A phenylalanine on a strand of a macro domain-containing protein from Enterobacterales marks this binding site, beside a helix rich in acidic residues. The binder is a nanobody. All structures and binding outcomes here are computed predictions, with no experimental measurement behind them.

Target: MSSLISYHIGDASIPIHNSTIIIHIVNNCGKWGEGFVISLSKRFPITKDSYLSWFKSGFNMGDVQFLSVDDENRIFVANMLAQNGIKKSVKDSKKYICYDSLENCLSEVSDFALKERLVVQLPMIGSGLGGGDWDTILFIIIKKLSYNKIRCHIFKLS

Starting nanobody: QVQLVESGGGLVQAGGSLRLSCAASGFTSSIYKTYWYRQAPGKEREWVAAITIVRGTTRYADSVKGRFTISRDNAKNTVYLQMNSLKPEDTAVYYCNVQVLERGGPFKNYWGQGTQVTVSA

Predicted complex (target, then binder):
């Protein structure tokens, strides 16, 4: 298969290769308490700490905070600011993901991954707590990453 | 040592133009993004524009869209900010900032010393 997208069942915070960037969406509210971020910050506590510092210093939708979390194995994390607001309850069906911001974020991820020769690893971003449409999100992923020959490993819990 | 040298600031009448330069030297690690920020007296520093290293993708603050253009000259290791249709509200110290890979943490931002832009009515 010439596809540059592979699906996996498991925890996207566990790097499956060296030279990998783990990407995920953060909100603009300074909140880090639900979903994938729990696993991510348990494994790499600096991800949460850096996000909170970034929030206090000020940031803009569409920006990305890049982190080096394991220098030896070349593991990176991208906190992608593409969610405007937070889900308020389990019954809240409002869309919080901003697709234009995600597109900007993935353009930056593409530039970084090309320069550093990285593969990308991610959970099912934006469709759960962000309320987004996965087909739309996947189209942006393909456009920004796969069209640039960047291999993507997408992780589903089940 | 990383050095960032801004130049091109000055005094200009409203409606005029200026071109700022940010020359970068001394890098041992890769630059991934260059920003322009500005700070007016008594105000917080605000983002103005950004350009990425690989594709040259640009982004602008709403207040400058259509008037300012960020660009890059790879041969000179220099980033420019072309400022057209200047307004008194654009009066500020303009800083360039580069984002560089740092080990064991978030990428580090390095700041220039700034260059003054003054726009008279």
């Amino acid at each position: 298969m010439s596809s540059l997208i592979s699906y996996h069942i498991g925890d996207a915070s566990i790097p499956i290769h060296n030279s990998t960037i783990i990407i995920h969406i953060v909100n603009n509210c300074g909140k880090w308490g639900e979903g994938f971020v729990i696993s991510l910050s348990k494994r790499f506590p600096i991800t949460k700490d850096s996000y909170l510092s970034w929030f206090k210093s000020g940031f803009n939708m569409g920006d990305v905070q890049f982190l080096s979390v394991d220098d030896e194995n070349r593991i990176f994390v991208a906190n992608m600011l593409a969610q405007n607001g937070i889900k308020k309850s389990v019954k809240d069906s409002k869309k919080y993901i901003c697709y234009d911001s995600l597109e900007n974020c993935l353009s930056e991820v593409s530039d970084f991954a090309l320069k550093e020769r990285l593969v990308v690893q991610l959970p099912m971003i934006g469709s759960g707590l962000g309320g987004g449409d996965w087909d739309t999100i996947l189209f942006i992923i393909i456009k920004k990453l796969s069209y640039n020959k960047i291999r993507c490993h997408i992780f589903k819990l089940s | 040592q990383v050095q960032l040298v801004e130049s091109g600031g000055g005094l200009v009448q409203a409606g005029g133009s200026l071109r700022l330069s940010c020359a970068a030297s001394g890098f041992t690690s890769s630059i991934y993004k260059t920003y322009w920020y500005r700070q007016a007296p008594g105000k917080e520093r605000e983002w103005v524009a950004a350009i990425t290293i690989v594709r040259g993708t640009t982004r602008y603050a709403d207040s400058v869209k259509g008037r300012f253009t960020i660009s890059r000259d790879n041969a000179k290791n220099t980033v420019y900010l072309q400022m057209n249709s200047l307004k008194p509200e654009d009066t500020a110290v303009y800083y360039c900032n580069v984002q560089v890979l740092e080990r064991g943490g978030p990428f580090k931002n390095y700041w220039g010393q700034g260059t003054q832009v003054t726009v008279s009515a």

Numbering runs sequentially along each chain, without an antibody scheme. Every mutation is made in the baseline, the best nanobody so far.

## Trial 1

In CDR3, Pro106 rests against target Ser50 and Leu67. What follows from changing proline 106 to phenylalanine?

Predicted binding is far weaker, and no reliable pose emerges. Proline's compact, rigid ring probably helps this loop fit.

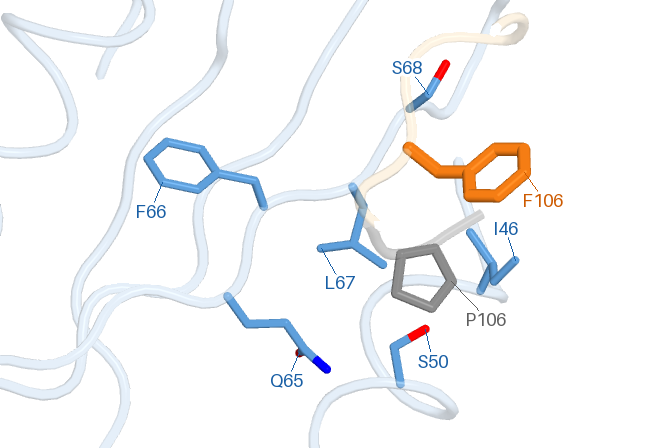
Proline 106 to phenylalanine, overlaid on the earlier pose near Ser50 and Leu67, with the old side chain gray, the new orange and target residues blue. Dashes in these pictures mark polar contacts in a single prediction; the discussion ignores those that don't recur across predictions.

## Trial 2

Binder Tyr32 contacts target Phe112, Thr57 grazes target Asp111, and Pro106 sits as before. What about tyrosine 32 to phenylalanine, threonine 57 to valine and proline 106 to tyrosine?

The result is much weaker predicted binding, with no trustworthy placement. Another aromatic replacing Pro106 may be enough to explain it.

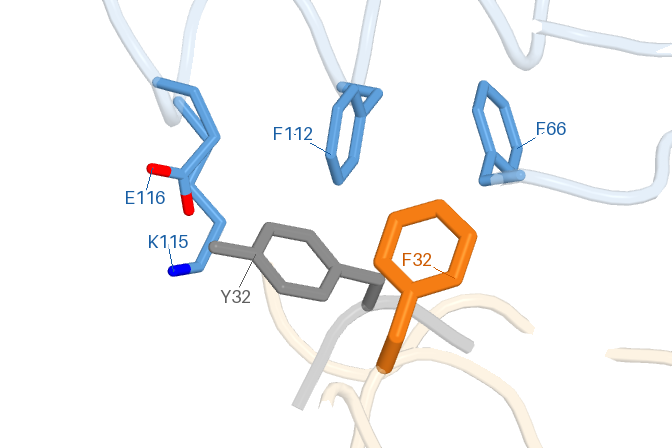
Tyrosine 32 to phenylalanine near target Phe66 and Phe112.

## Trial 3

Binder Arg55, Arg59 and Arg103 form salt bridges with target Asp111, Asp63 and Asp71, respectively. How do arginine 55 to serine, arginine 59 to tyrosine and arginine 103 to isoleucine fare?

Predicted binding weakens sharply, leaving the pose uncertain. Removing three positive charges plausibly spoils the match to this acidic surface.

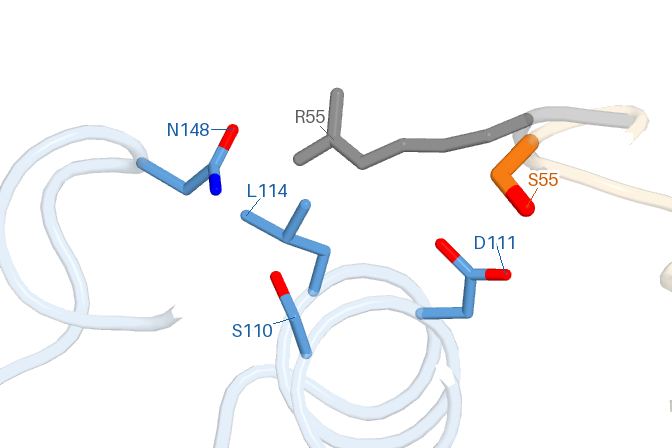
Arginine 55 to serine, overlaid on the earlier pose near target Asp111 and Asn148.

## Trial 4

Binder Ile53 has no consistent partner, and Gly104's backbone hydrogen-bonds to target Asp71. Binder Phe107 pairs backbones with target Phe66 and nestles among Phe66, Leu67, Phe76 and Phe112. What comes of isoleucine 53 to tryptophan, glycine 104 to leucine and phenylalanine 107 to leucine?

Predicted binding is stronger, making this the baseline. Leu104 lies against target Val69 and Asp70, Leu107 retains the Phe66 contacts, and Trp53 finds no steady partner. Leu104's added packing may help, though no mutation is isolated.

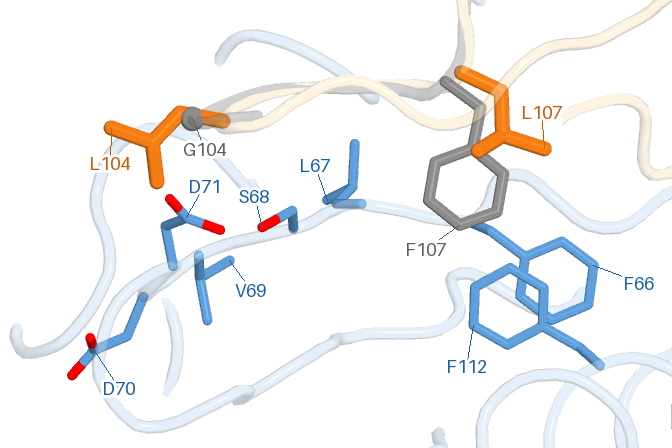
Phenylalanine 107 to leucine and glycine 104 to leucine near target Phe66, Val69 and Asp70.

## Trial 5

Binder Arg103 touches target Asp71 and bonds through its backbone to Ser68, while Leu107 holds target Phe66. What do arginine 103 to proline and leucine 107 to methionine do?

Predicted binding is essentially unchanged, so the baseline stays. Pro103 preserves both contacts, and Met107 touches target Phe66 and Phe112 but loses the backbone bond. The charge at 103 appears dispensable.

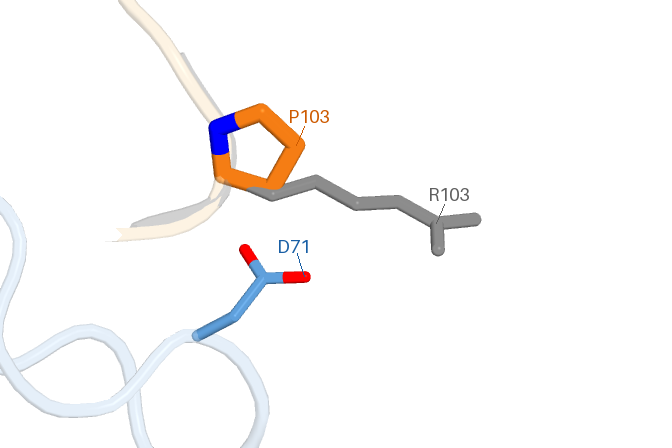
Arginine 103 to proline beside target Asp71.

## Trial 6

Binder Leu101 meets target Phe76 and Phe112, with Arg103 and Leu107 placed as before. What happens with leucine 101 to phenylalanine, arginine 103 to glutamine and leucine 107 to tyrosine?

Binding is predicted to be far weaker, without a dependable pose. Two larger rings may crowd the target's aromatic patch.

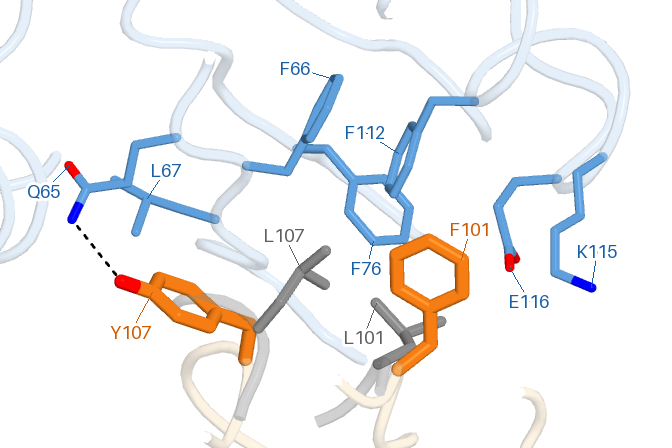
Leucine 101 to phenylalanine and leucine 107 to tyrosine near target Phe66, Phe76 and Phe112.

## Trial 7

Binder Lys33 forms a salt bridge with target Glu108, Leu104 covers target Val69 and Asp70, and Gly105 pairs backbones with target Ser68. What about lysine 33 to tyrosine, leucine 104 to phenylalanine and glycine 105 to methionine?

Much weaker predicted binding follows, and the pose is unresolved. Losing either lysine's charge or glycine's backbone freedom could be responsible.

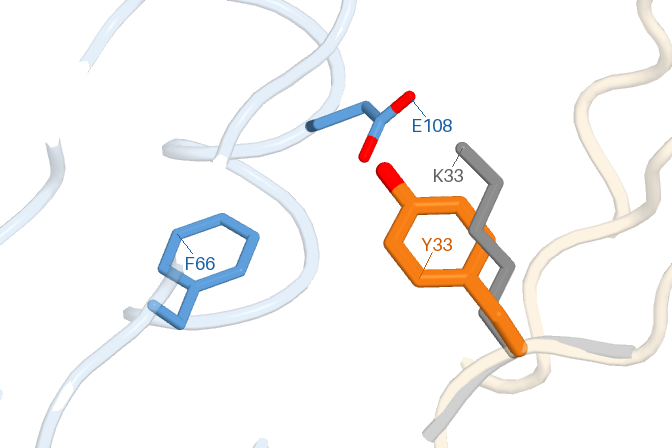
Lysine 33 to tyrosine, overlaid on the earlier pose near target Phe66 and Glu108.

## Trial 8

Glu102 in CDR3 only brushes target Ser68. What is the effect of glutamate 102 to glutamine?

Predicted binding strengthens, and the mutation joins the baseline. Gln102 remains peripheral, while binder Tyr32 shifts its contacts from target Phe66 and Glu108 toward Lys115 and Glu116. Local contacts do not explain the gain, but removing a negative charge may ease repulsion from the acidic site.

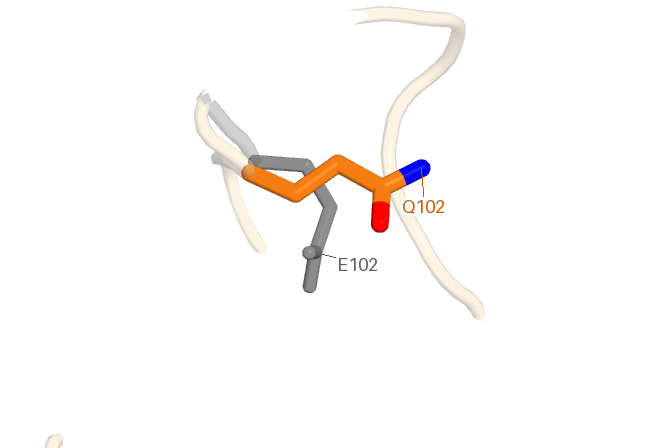
Glutamate 102 to glutamine, with no target residue near enough to draw.

## Trial 9

Binder Arg59 pairs with target Asp63 and hydrogen-bonds to Met61's backbone, while Leu107 sits on target Phe66. How do arginine 59 to lysine and leucine 107 to aspartate fare?

They make predicted binding far weaker. Lys59 merely grazes target Asn104, and Asp107 bonds to Phe66's backbone but loses the packing. Charge alone may not replace arginine's branched hydrogen-bonding tip, and a carboxylate probably suits the aromatic patch poorly.

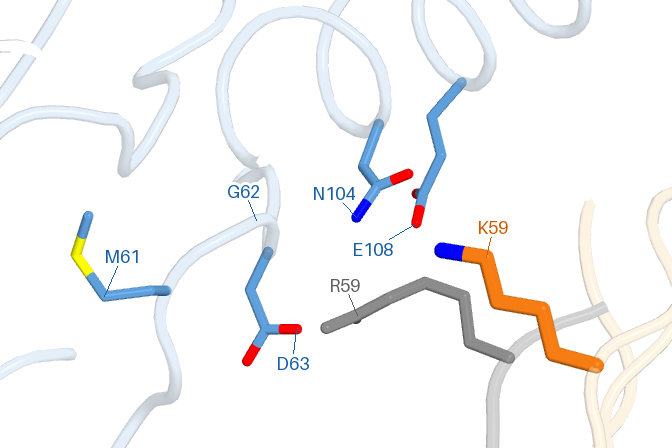
Arginine 59 to lysine near target Met61, Asp63 and Asn104.

## Trial 10

Binder Leu104, Gly105 and Leu107 line the target strand from Phe66 to Asp70. What follows from leucine 104 to valine, glycine 105 to tyrosine and leucine 107 to valine?

Predicted binding is much weaker. The pose shifts and the backbone pairing disappears, leaving these residues skimming target Ile46, Ser50 and Ser53. As in trial 7, replacing Gly105 may disrupt the loop's shape.

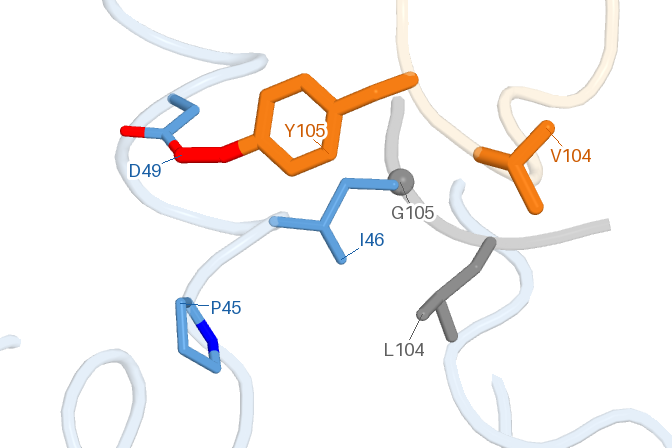
Glycine 105 to tyrosine and leucine 104 to valine near target Ile46, with the old binder overlaid on the new pose.

## Trial 11

Binder Tyr32 contacts target Phe112, Lys115 and Glu116, Leu101 skims the aromatic patch, and Leu107 holds target Phe66. What about tyrosine 32 to serine, leucine 101 to phenylalanine and leucine 107 to valine?

Modelled binding weakens greatly. Phe101 reaches target Phe112, but Ser32 disengages and Val107 keeps only its backbone bond. The smaller side chains likely surrender more packing than the new ring supplies.

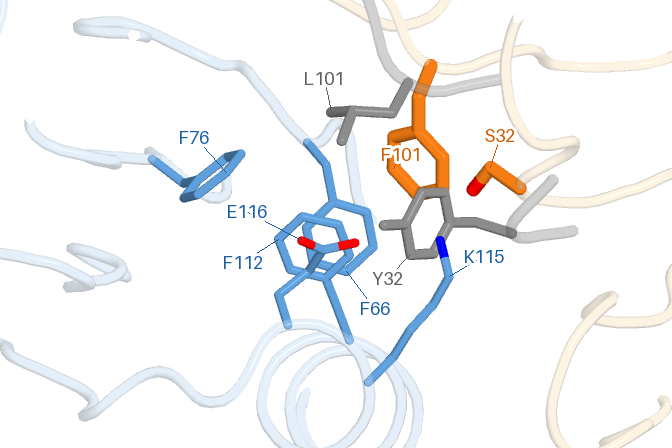
Tyrosine 32 to serine and leucine 101 to phenylalanine near target Phe76, Phe112 and Glu116.

## Trial 12

Arg55 in CDR2 forms a salt bridge with target Asp111 and a hydrogen bond with Asn148. What does arginine 55 to methionine do?

Predicted binding holds about level, and the baseline keeps arginine. Met55 lies against target Ser110, Asp111 and Leu114, its backbone bonding to Asp111. These contacts seem to offset the lost polar ones.

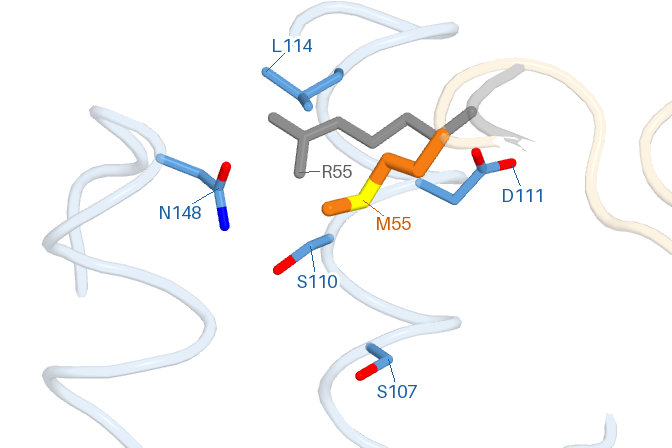
Arginine 55 to methionine near target Ser110, Asp111 and Leu114.

## Trial 13

Binder Tyr35 lightly contacts target Asp63, and Thr57 grazes target Ser107 and Asp111. What comes of tyrosine 35 to serine and threonine 57 to histidine?

Stronger predicted binding makes this the baseline. His57 settles against target Ser107, Ser35 has no stable contact, and binder Arg55 trades its salt bridge for a backbone bond. Histidine may reach the helix better, though either mutation could contribute.

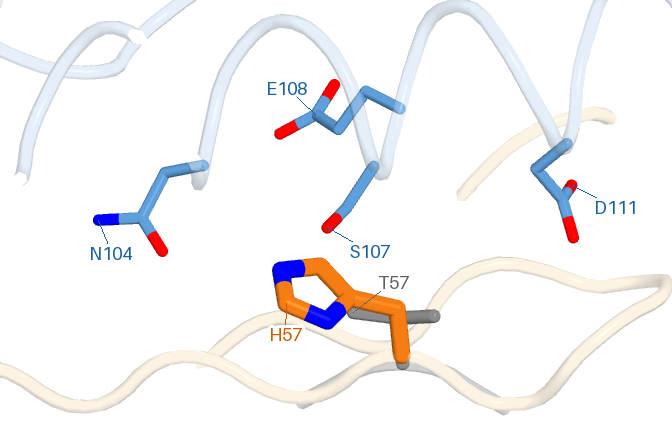
Threonine 57 to histidine near target Ser107 and Asp111.

## Trial 14

Lys33 in CDR1 still pairs with target Glu108. What does lysine 33 to tyrosine do alone?

Predicted binding becomes far weaker. Tyr33 touches and hydrogen-bonds to Glu108, but the salt bridge and some CDR2 packing vanish. A bulky neutral ring apparently cannot replace the charge, which also fits trial 7.

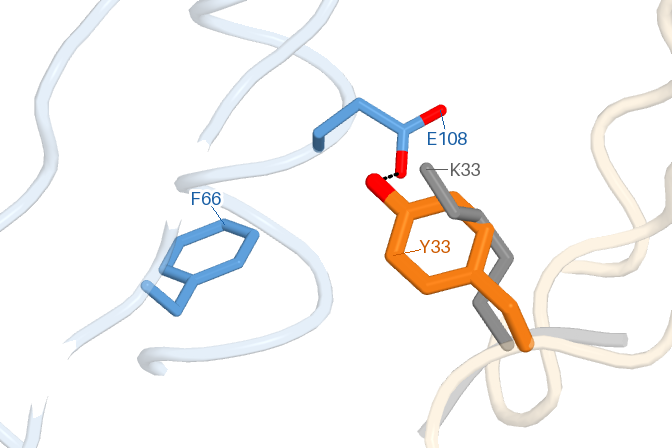
Lysine 33 to tyrosine near target Phe66 and Glu108.

## Trial 15

Binder Ser30 brushes target Lys115, and Pro106 rests on target Leu67. How do serine 30 to tyrosine and proline 106 to aspartate fare?

The pair gives much weaker predicted binding. Tyr30 leans on Lys115, and Asp106 keeps Leu67 while hydrogen-bonding to target Gln65, so the new contacts do not explain the drop. Lost proline rigidity would fit every replacement tried at 106.

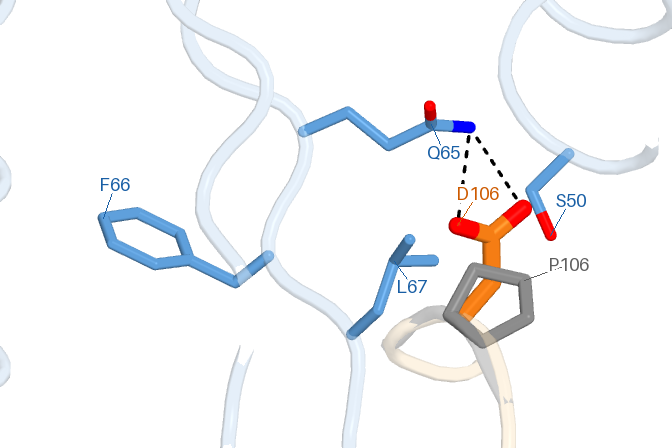
Proline 106 to aspartate near target Gln65 and Leu67.

## What the target wants

The best design combines the mutations of trials 4, 8 and 13, and its predicted binding is far stronger than the starting nanobody's.

Final nanobody: QVQLVESGGGLVQAGGSLRLSCAASGFTSSIYKTSWYRQAPGKEREWVAAITWVRGHTRYADSVKGRFTISRDNAKNTVYLQMNSLKPEDTAVYYCNVQVLQRLGPLKNYWGQGTQVTVSA

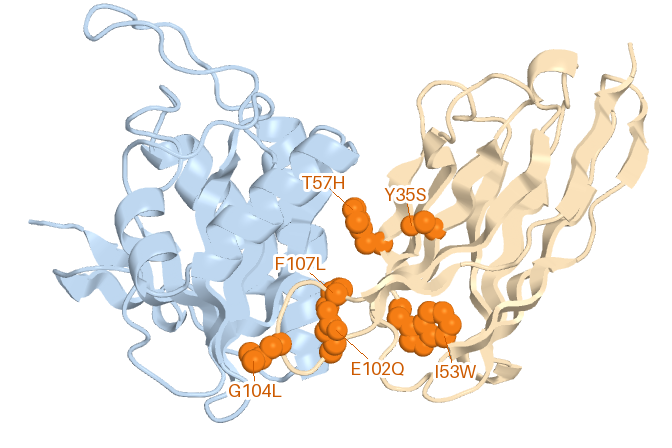
The final complex, with the target pale blue, the binder pale orange and the mutated side chains as orange spheres.

The predictions favor a CDR3 that pairs backbones with target Phe66 and Ser68. That suggests keeping binder Gly105 and Pro106 for shape, Leu104 for packing, and a hydrophobic side chain such as leucine or methionine at 107.

Elsewhere they favor binder Lys33 against target Glu108, Arg59 against target Asp63, an aromatic at 32 against target Phe112, and neutral glutamine over glutamate at 102. Binder His57 and Ser35 are favored as a pair, while positions 55 and 103 tolerate uncharged residues that preserve packing.

The predictions argue against replacing Lys33 or Pro106. Less certainly, because these mutations come in groups, they also discourage bulk at 105, phenylalanine at 101, and aspartate, valine or tyrosine at 107.